The binder covers a surface of the Meloidogyne enterolobii glucuronosyltransferase made up of a β-strand, a neighbouring helix rich in hydrophobic residues, and the loops around them. It is a 63-residue minibinder that starts with its first strand beside the target's strand and its first helix against the target's helix.

Target sequence: MIEHFSVDPNTKFFISHCGQNSLTEAIYAGVPLICIPNMVDQFLNASLVEHLGIGIYVSLVWRDNENKAHRNPNFEVEFINAVAEMFKEGNRYQQAITELRDKILSNYNNGFTAKNVFLQTIKSVVGV

Starting binder: DSFFALVDFEFPDRDAIRELARLIIRALETPLDDETEREIEREFEKFPEENGVPVRIVFLRRR

A model of the two together, with the target as the first chain:
Amino acid sequence: MIEHFSVDPNTKFFISHCGQNSLTEAIYAGVPLICIPNMVDQFLNASLVEHLGIGIYVSLVWRDNENKAHRNPNFEVEFINAVAEMFKEGNRYQQAITELRDKILSNYNNGFTAKNVFLQTIKSVVGV
Amino acid sequence: DSFFALVDFEFPDRDAIRELARLIIRALETPLDDETEREIEREFEKFPEENGVPVRIVFLRRR
């Protein structure tokens, strides 16, 4: 079941593991993300957020070929820098996520199912 | 499985953001049980007042 959370209209950005539900809710809210992934699907979603330009990927943990977790020693500096980017006036992440949300909502209103619209809109933006 | 933090003012003090980063690290490294999870959630809720940062931080987790 998809959880719904009411978003304060003054929200500047979300900080999230960027699981599928969090990514979906942030996009519908039009609120950019700082993604700090910890699990397989979250790493994919964080890369997608970065590629779409709707947020910043900040690594705390990465996993090697043996699935062993390693701490990013630079996380604090990278996180501080990400927050600073989110507070810059005219930041491109807010514009990009607003445009993506509007495109998804436009396709939804044309009679497609919600899940299909979301996925197909994302695929069209990334060219697949 | 998701965390949300809401930040809604001018750029906060760099030291306060460093403390937020430390809180995030602790949340990710702490073994998850219901009592520990609620304690961490309360720390996120109190963070703006304790660090003098006039923003609202919401920490959302799934069971």
């Amino acid at each position: 079941m998809i959880e719904h959370f009411s978003v304060d209209p003054n929200t500047k950005f979300f900080i999230s593991h960027c699981g599928q539900n969090s990514l979906t809710e942030a996009i519908y809210a039009g609120v950019p993300l700082i993604c700090i992934p910890n699990m397989v699907d979250q790493f994919l979603n964080a890369s997608l957020v970065e590629h779409l330009g709707i947020g910043i990927y900040v690594s705390l943990v990465w996993r090697d070929n043996e699935n062993k977790a390693h701490r990013n020693p630079n996380f604090e500096v990278e996180f501080i820098n990400a927050v600073a980017e989110m507070f810059k006036e005219g930041n491109r992440y807010q514009q990009a996520i607003t445009e993506l949300r509007d495109k998804i909502l436009s396709n939804y209103n044309n009679g497609f199912t919600a899940k299909n619209v979301f996925l197909q809109t994302i695929k069209s933006v990334v060219g697949v | 499985d998701s965390f949300f933090a809401l930040v809604d003012f001018e750029f906060p003090d760099r030291d306060a953001i460093r403390e937020l980063a430390r809180l995030i690290i602790r949340a990710l490294e702490t073994p998850l049980d219901d009592e520990t999870e609620r304690e961490i959630e309360r720390e996120f809720e109190k963070f703006p007042e304790e660090n003098g940062v006039p923003v609202r931080i919401v920490f959302l987790r799934r069971r």

All structures and effects on binding described here are computed, not measured. Each mutant is made from, and compared with, the best design so far, called the incumbent. Residues belong to the binder unless marked as the target's.

## Mutant 1: F4V

F4, in the first strand, makes a backbone hydrogen bond with target I15. Valine is predicted to be tolerated, with no clear change, so the starting design stays. V4 keeps the bond, which needs no particular side chain, and rests against target I15, while R56 loses its salt bridge to target D8.

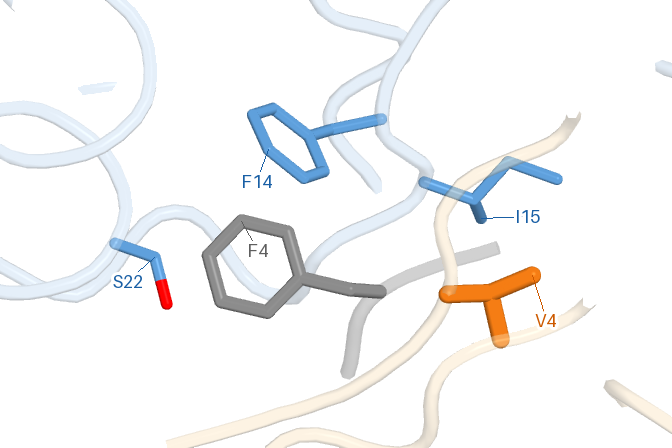
F4V beside target F14, I15 and S22, with the old side chain gray, the new one orange and target residues blue. The close-ups each come from a single predicted structure, whose polar contacts are dashed; the text counts only contacts that most of the models share.

## Mutant 2: A5I

A5, next along the strand, only grazes target F13, F14 and I15. With isoleucine, predicted affinity rises, and A5I is carried forward. I5 lies against target I15 and bonds to its backbone, and V7 gains a backbone bond to target F13. Isoleucine favors extended conformations and probably steadies the strand pairing.

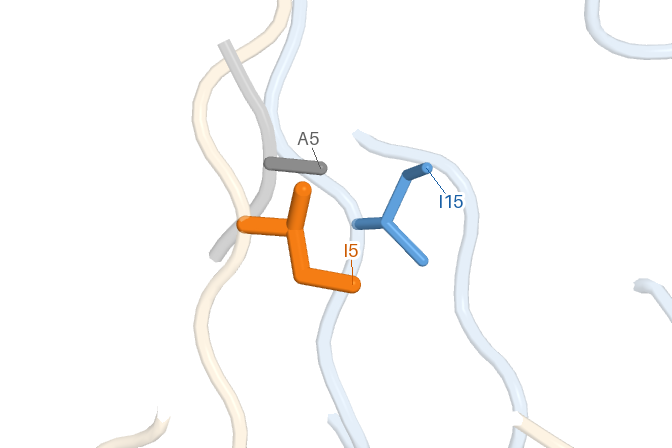
A5I beside target I15.

## Mutant 3: F4D+D8E+I25K

In the incumbent, F4 touches target F5, F14 and S22, loop residue D8 hydrogen-bonds to target T11, and helix residue I25 meets target L60 and F75. The mutant underperforms in silico. It cannot be placed reliably on the target, so its contacts are unknown, though charging two hydrophobic contact positions is a plausible cause.

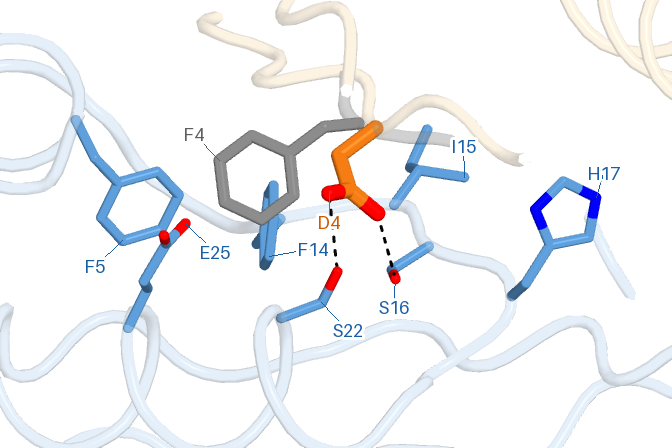
F4D near target F5, F14 and S22.

## Mutant 4: V7K+F11W

V7 pairs with the backbone of target K12 and F13 and nestles among target F13, I15 and F87. F11, in the following loop, touches target V83. Predicted binding is weaker, and no dependable arrangement emerges. Lysine may suit the greasy site poorly, or tryptophan may be too bulky.

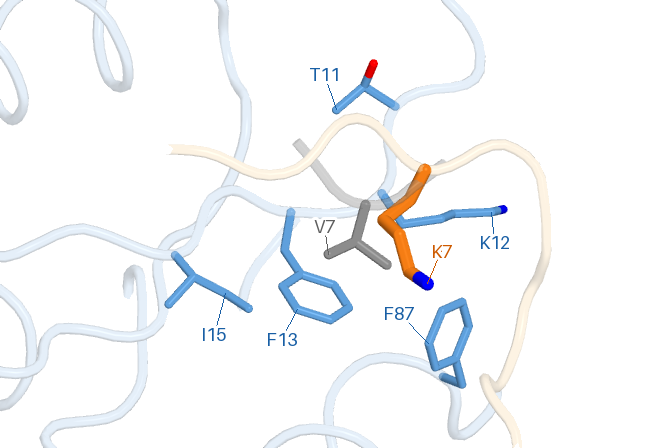
V7K, laid onto the earlier design's pose, near target F13, I15 and F87.

## Mutant 5: S2E

S2, in the N-terminal loop, brushes target H17 and S22. Glutamate is predicted to be damaging. It engages them no better, and contacts disappear elsewhere: E10 with target F87, F11 with target V83, and I24 with target I36. The cost may therefore be indirect.

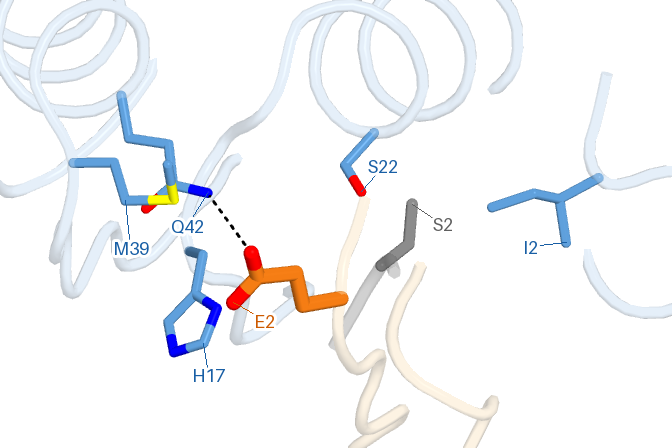
S2E near target H17 and S22.

## Mutant 6: F9G

F9, in the loop after the first strand, leans on target N10. The glycine mutant outperforms in silico and becomes the incumbent. G9 hardly reaches the target, but F4 gains contact with target S16, and V58 with target F5. A more flexible loop may let both strands settle.

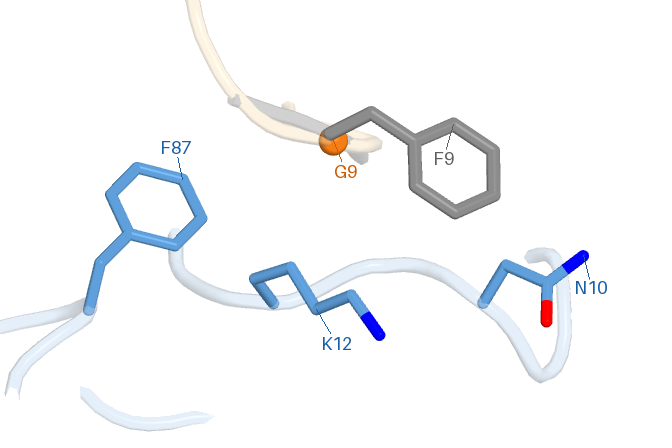
F9G near target N10, K12 and F87.

## Mutant 7: D8A+F11L

In the same loop, D8 hydrogen-bonds to target T11 and F11 touches target V83. Predicted binding is stronger, and both mutations are kept. A8 meets target N10, L11 spans target V83, A84 and F87, and R18 replaces R22 as the salt-bridge partner of target E76. Leucine may fit the helix better, and removing an acid near target D8 may ease repulsion, but their shares cannot be separated.

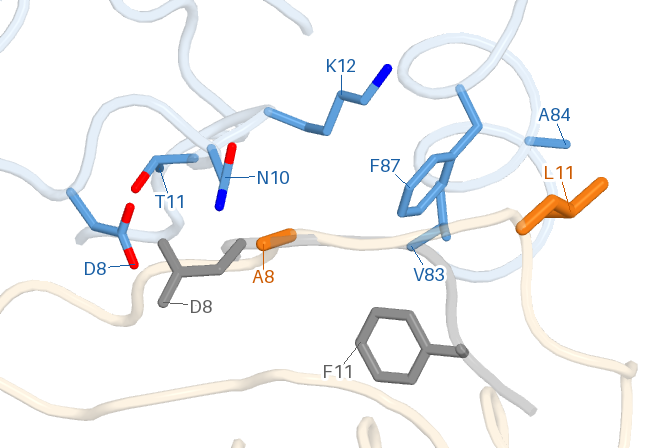
D8A+F11L with target D8, N10, V83, A84 and F87.

## Mutant 8: S2E

S2 now only skims target S22. With glutamate in this new background, predicted affinity falls. Yet E2 hydrogen-bonds to the backbone of target Q20, N21 and S22, and salt bridges form elsewhere, while L11 loses target A84. The contacts do not readily explain the result, although stripping water from a charge can cost more than new bonds repay.

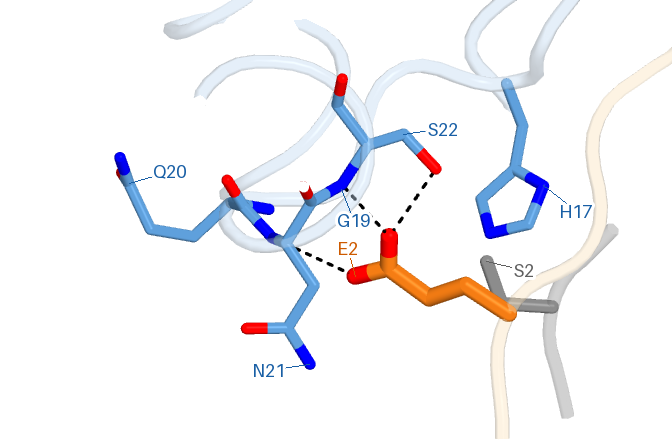
S2E with target H17, G19, Q20, N21 and S22.

## Mutant 9: S2E+F3W+E29F

S2 lies near target S22, strand residue F3 touches target H17, and helix residue E29 forms a salt bridge with target R71. The combination is predicted to be damaging. E2 again bonds to the target backbone, W3 makes little contact, and F29 trades the bridge for target I36, N38 and L60. S2E, unfavorable alone, could be responsible, as could the lost bridge.

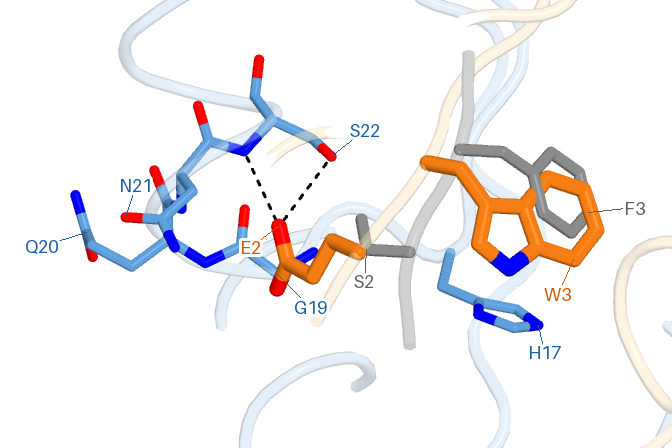
S2E+F3W with target H17, G19, N21 and S22.

## Mutant 10: F3W+L6A

On the first strand, F3 contacts target H17, and L6 contacts target T11 and F14. This pair underperforms in silico. W3 gains a backbone hydrogen bond to target S16, but A6 retains only target F14, and L11 loses target A84. Shortening the leucine is a likely cost.

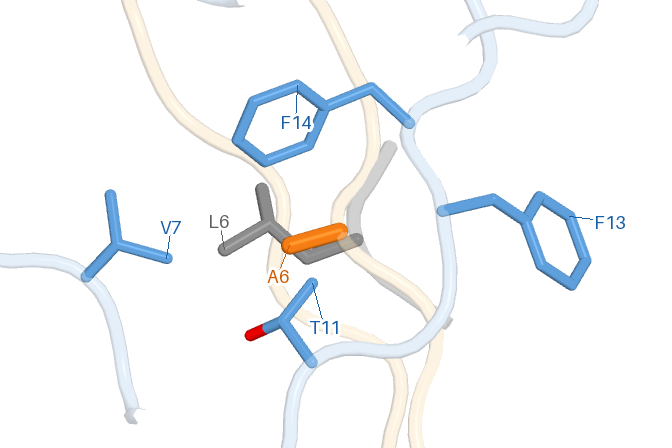
L6A with target V7, T11, F13 and F14.

## Mutant 11: R18K+L20Y+I25E

Along the helix, R18 forms a salt bridge with target E76, L20 touches target F79, and I25 meets target L60 and F75. Predicted affinity falls sharply. K18 lacks the bridge, Y20 reaches target I15, and E25 takes target R71 from E29 while sitting near the like-charged target E76. Disturbed charge pairing and crowding by tyrosine could both contribute.

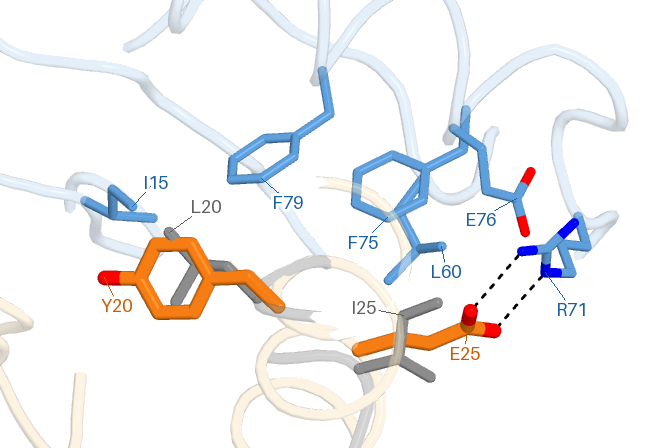
I25E+L20Y with target I15, L60, R71, E76 and F79.

## Mutant 12: F3W+F4V+A21S

F3 touches target H17, F4 spreads across target F5, F14, S16, S22 and E25, and helix residue A21 meets target F79. The trio is predicted to be advantageous and is carried forward. W3 contacts target S16 and H17, with a backbone bond to the former, V4 keeps target F14 and S22, and S21 stays on target F79. L6 also reaches target V7, R56 bonds to the backbone of target S6, and L60 gains target S22. A smaller residue at position 4 may let its neighbours approach.

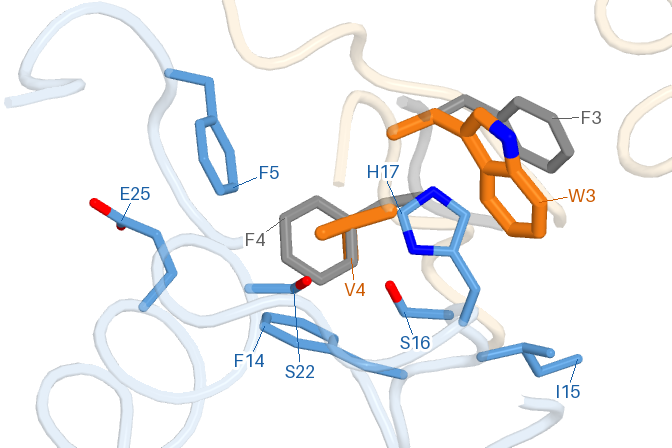
F4V+F3W with target F5, F14, S16, H17 and S22.

## Mutant 13: A8N+L20Y

A8 now sits loosely by the loop around target N10, and L20 rests on target F79. Predicted binding is much weaker. N8 contacts target N10 and T11, and Y20 adds target I15, so lost contacts are not the explanation. Both mutants containing L20Y fare very poorly, suggesting that its large, polar-tipped ring fits badly, though it is never tested alone.

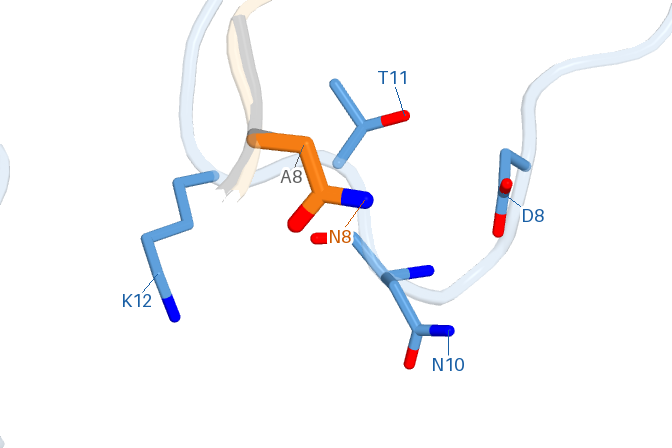
A8N with target D8, N10, T11 and K12.

## Mutant 14: L60I

L60, in the binder's C-terminal loop, touches target F5, N21 and S22. Its isomer underperforms in silico. I60 holds no lasting contact, and R56 loses its bond to target S6. Branching nearer the backbone may deny it leucine's reach.

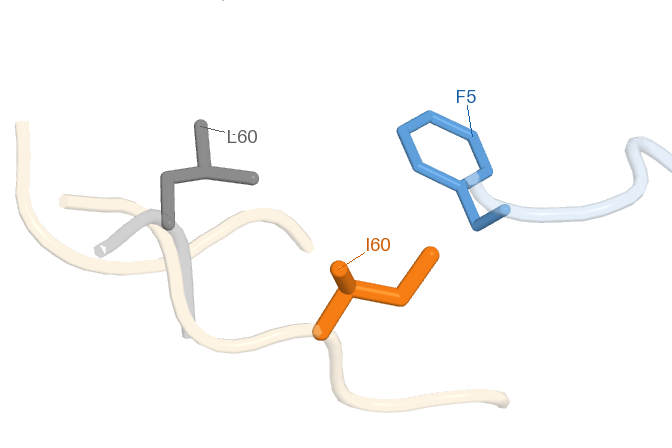
L60I near target F5, with the old binder laid onto the new pose.

## Mutant 15: L6A

L6 now sits among target F5, V7, T11 and F14. Alanine on its own is predicted to be damaging. A6 keeps only target F14, while I5 loses its side-chain contact with target I15 and V58 leaves target F5. Leucine appears to support the surrounding interface too.

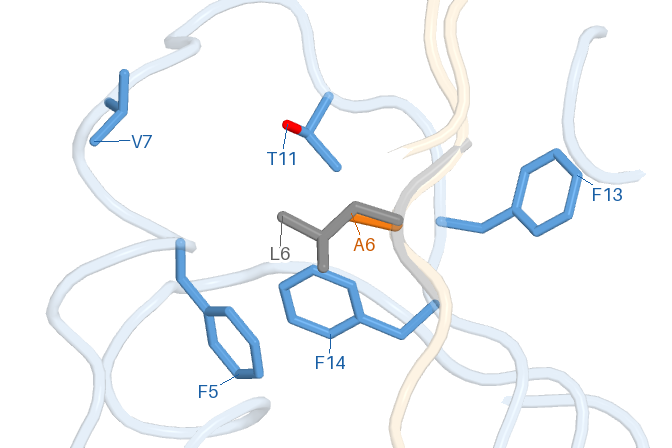
L6A with target F5, V7, T11 and F14.

## Mutant 16: L60A

This mutation trims the leucine that spans target F5, N21 and S22. Predicted affinity falls. A60 makes no stable contact, and R56 and V58 let go of target S6 and F5, respectively. Together with L60I, this suggests that both length and shape matter here.

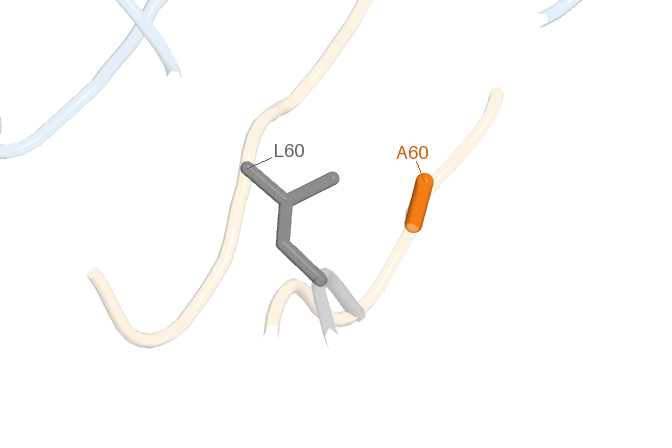
L60A, with the old binder laid onto the new pose and no target residue close enough to draw.

## Mutant 17: A8L+L11H+R62Q

A8 makes only glancing contacts, L11 covers target V83, A84 and F87, and R62, near the C-terminus, has no regular partner. The mutant underperforms by a wide margin in silico. L8 reaches target D8, N10 and T11, H11 loses target V83, and Q62 scarcely engages. Polar histidine on a hydrophobic patch is one suspect, and bulk at position 8 is another.

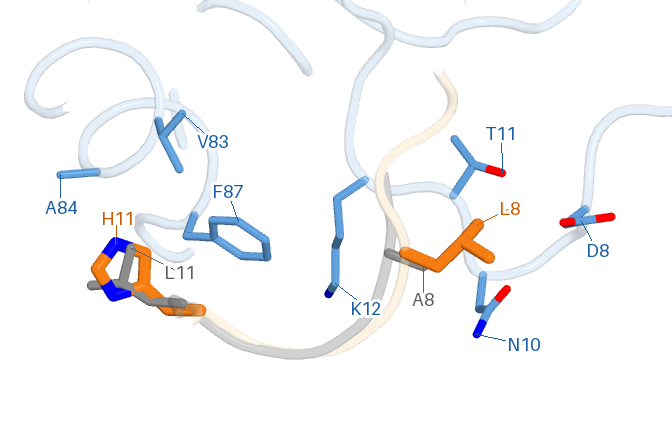
A8L+L11H with target D8, N10, T11, V83, A84 and F87.

## Mutant 18: V4F

V4 touches target F14 and S22, and this mutation restores the original phenylalanine. Predicted binding is weaker. F4 contacts target F14 and E25, but L6 loses target F5 and V7, and R56 loses its bond to target S6. The ring probably holds its neighbours away. Valine makes no clear difference in the starting design, so its benefit seems to depend on the other mutations.

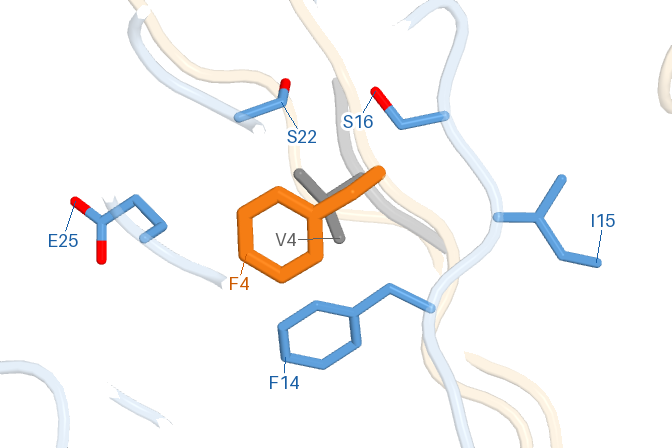
V4F with target F14, S22 and E25.

## What the predictions favor

The best design is mutant 12, which carries F3W+F4V+A5I+D8A+F9G+F11L+A21S. Its predicted binding is far stronger than that of the starting design, and its interface is modelled with confidence.

Final binder: DSWVILVAGELPDRDAIRELSRLIIRALETPLDDETEREIEREFEKFPEENGVPVRIVFLRRR

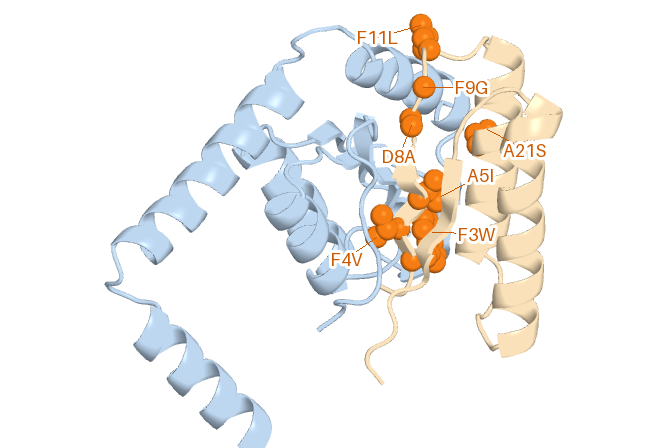
The final complex, with the target pale blue, the binder pale orange and side chains that differ from the start as orange spheres.

The predictions favor a binder strand paired with target K12 to I15, with β-branched hydrophobic residues at positions 4, 5 and 7 and leucine at 6. Tryptophan at 3 fits in that setting. The following loop does best with small, uncharged residues at 8 and 9, and leucine at 11 against target V83, A84 and F87.

On the helix, aliphatic I17, L20, I24 and I25 cover the patch around target F79, flanked by salt bridges from R18 to target E76 and from E29 to target R71. Binder position 60 prefers leucine, which reaches target F5.

The predictions argue against glutamate at 2 and against shortening L6 or L60. Less directly, since the evidence comes from combined mutations, they disfavor tyrosine at 20, histidine or tryptophan at 11, and charges at 4, 7 or 25. Extra contacts alone do not ensure stronger predicted binding.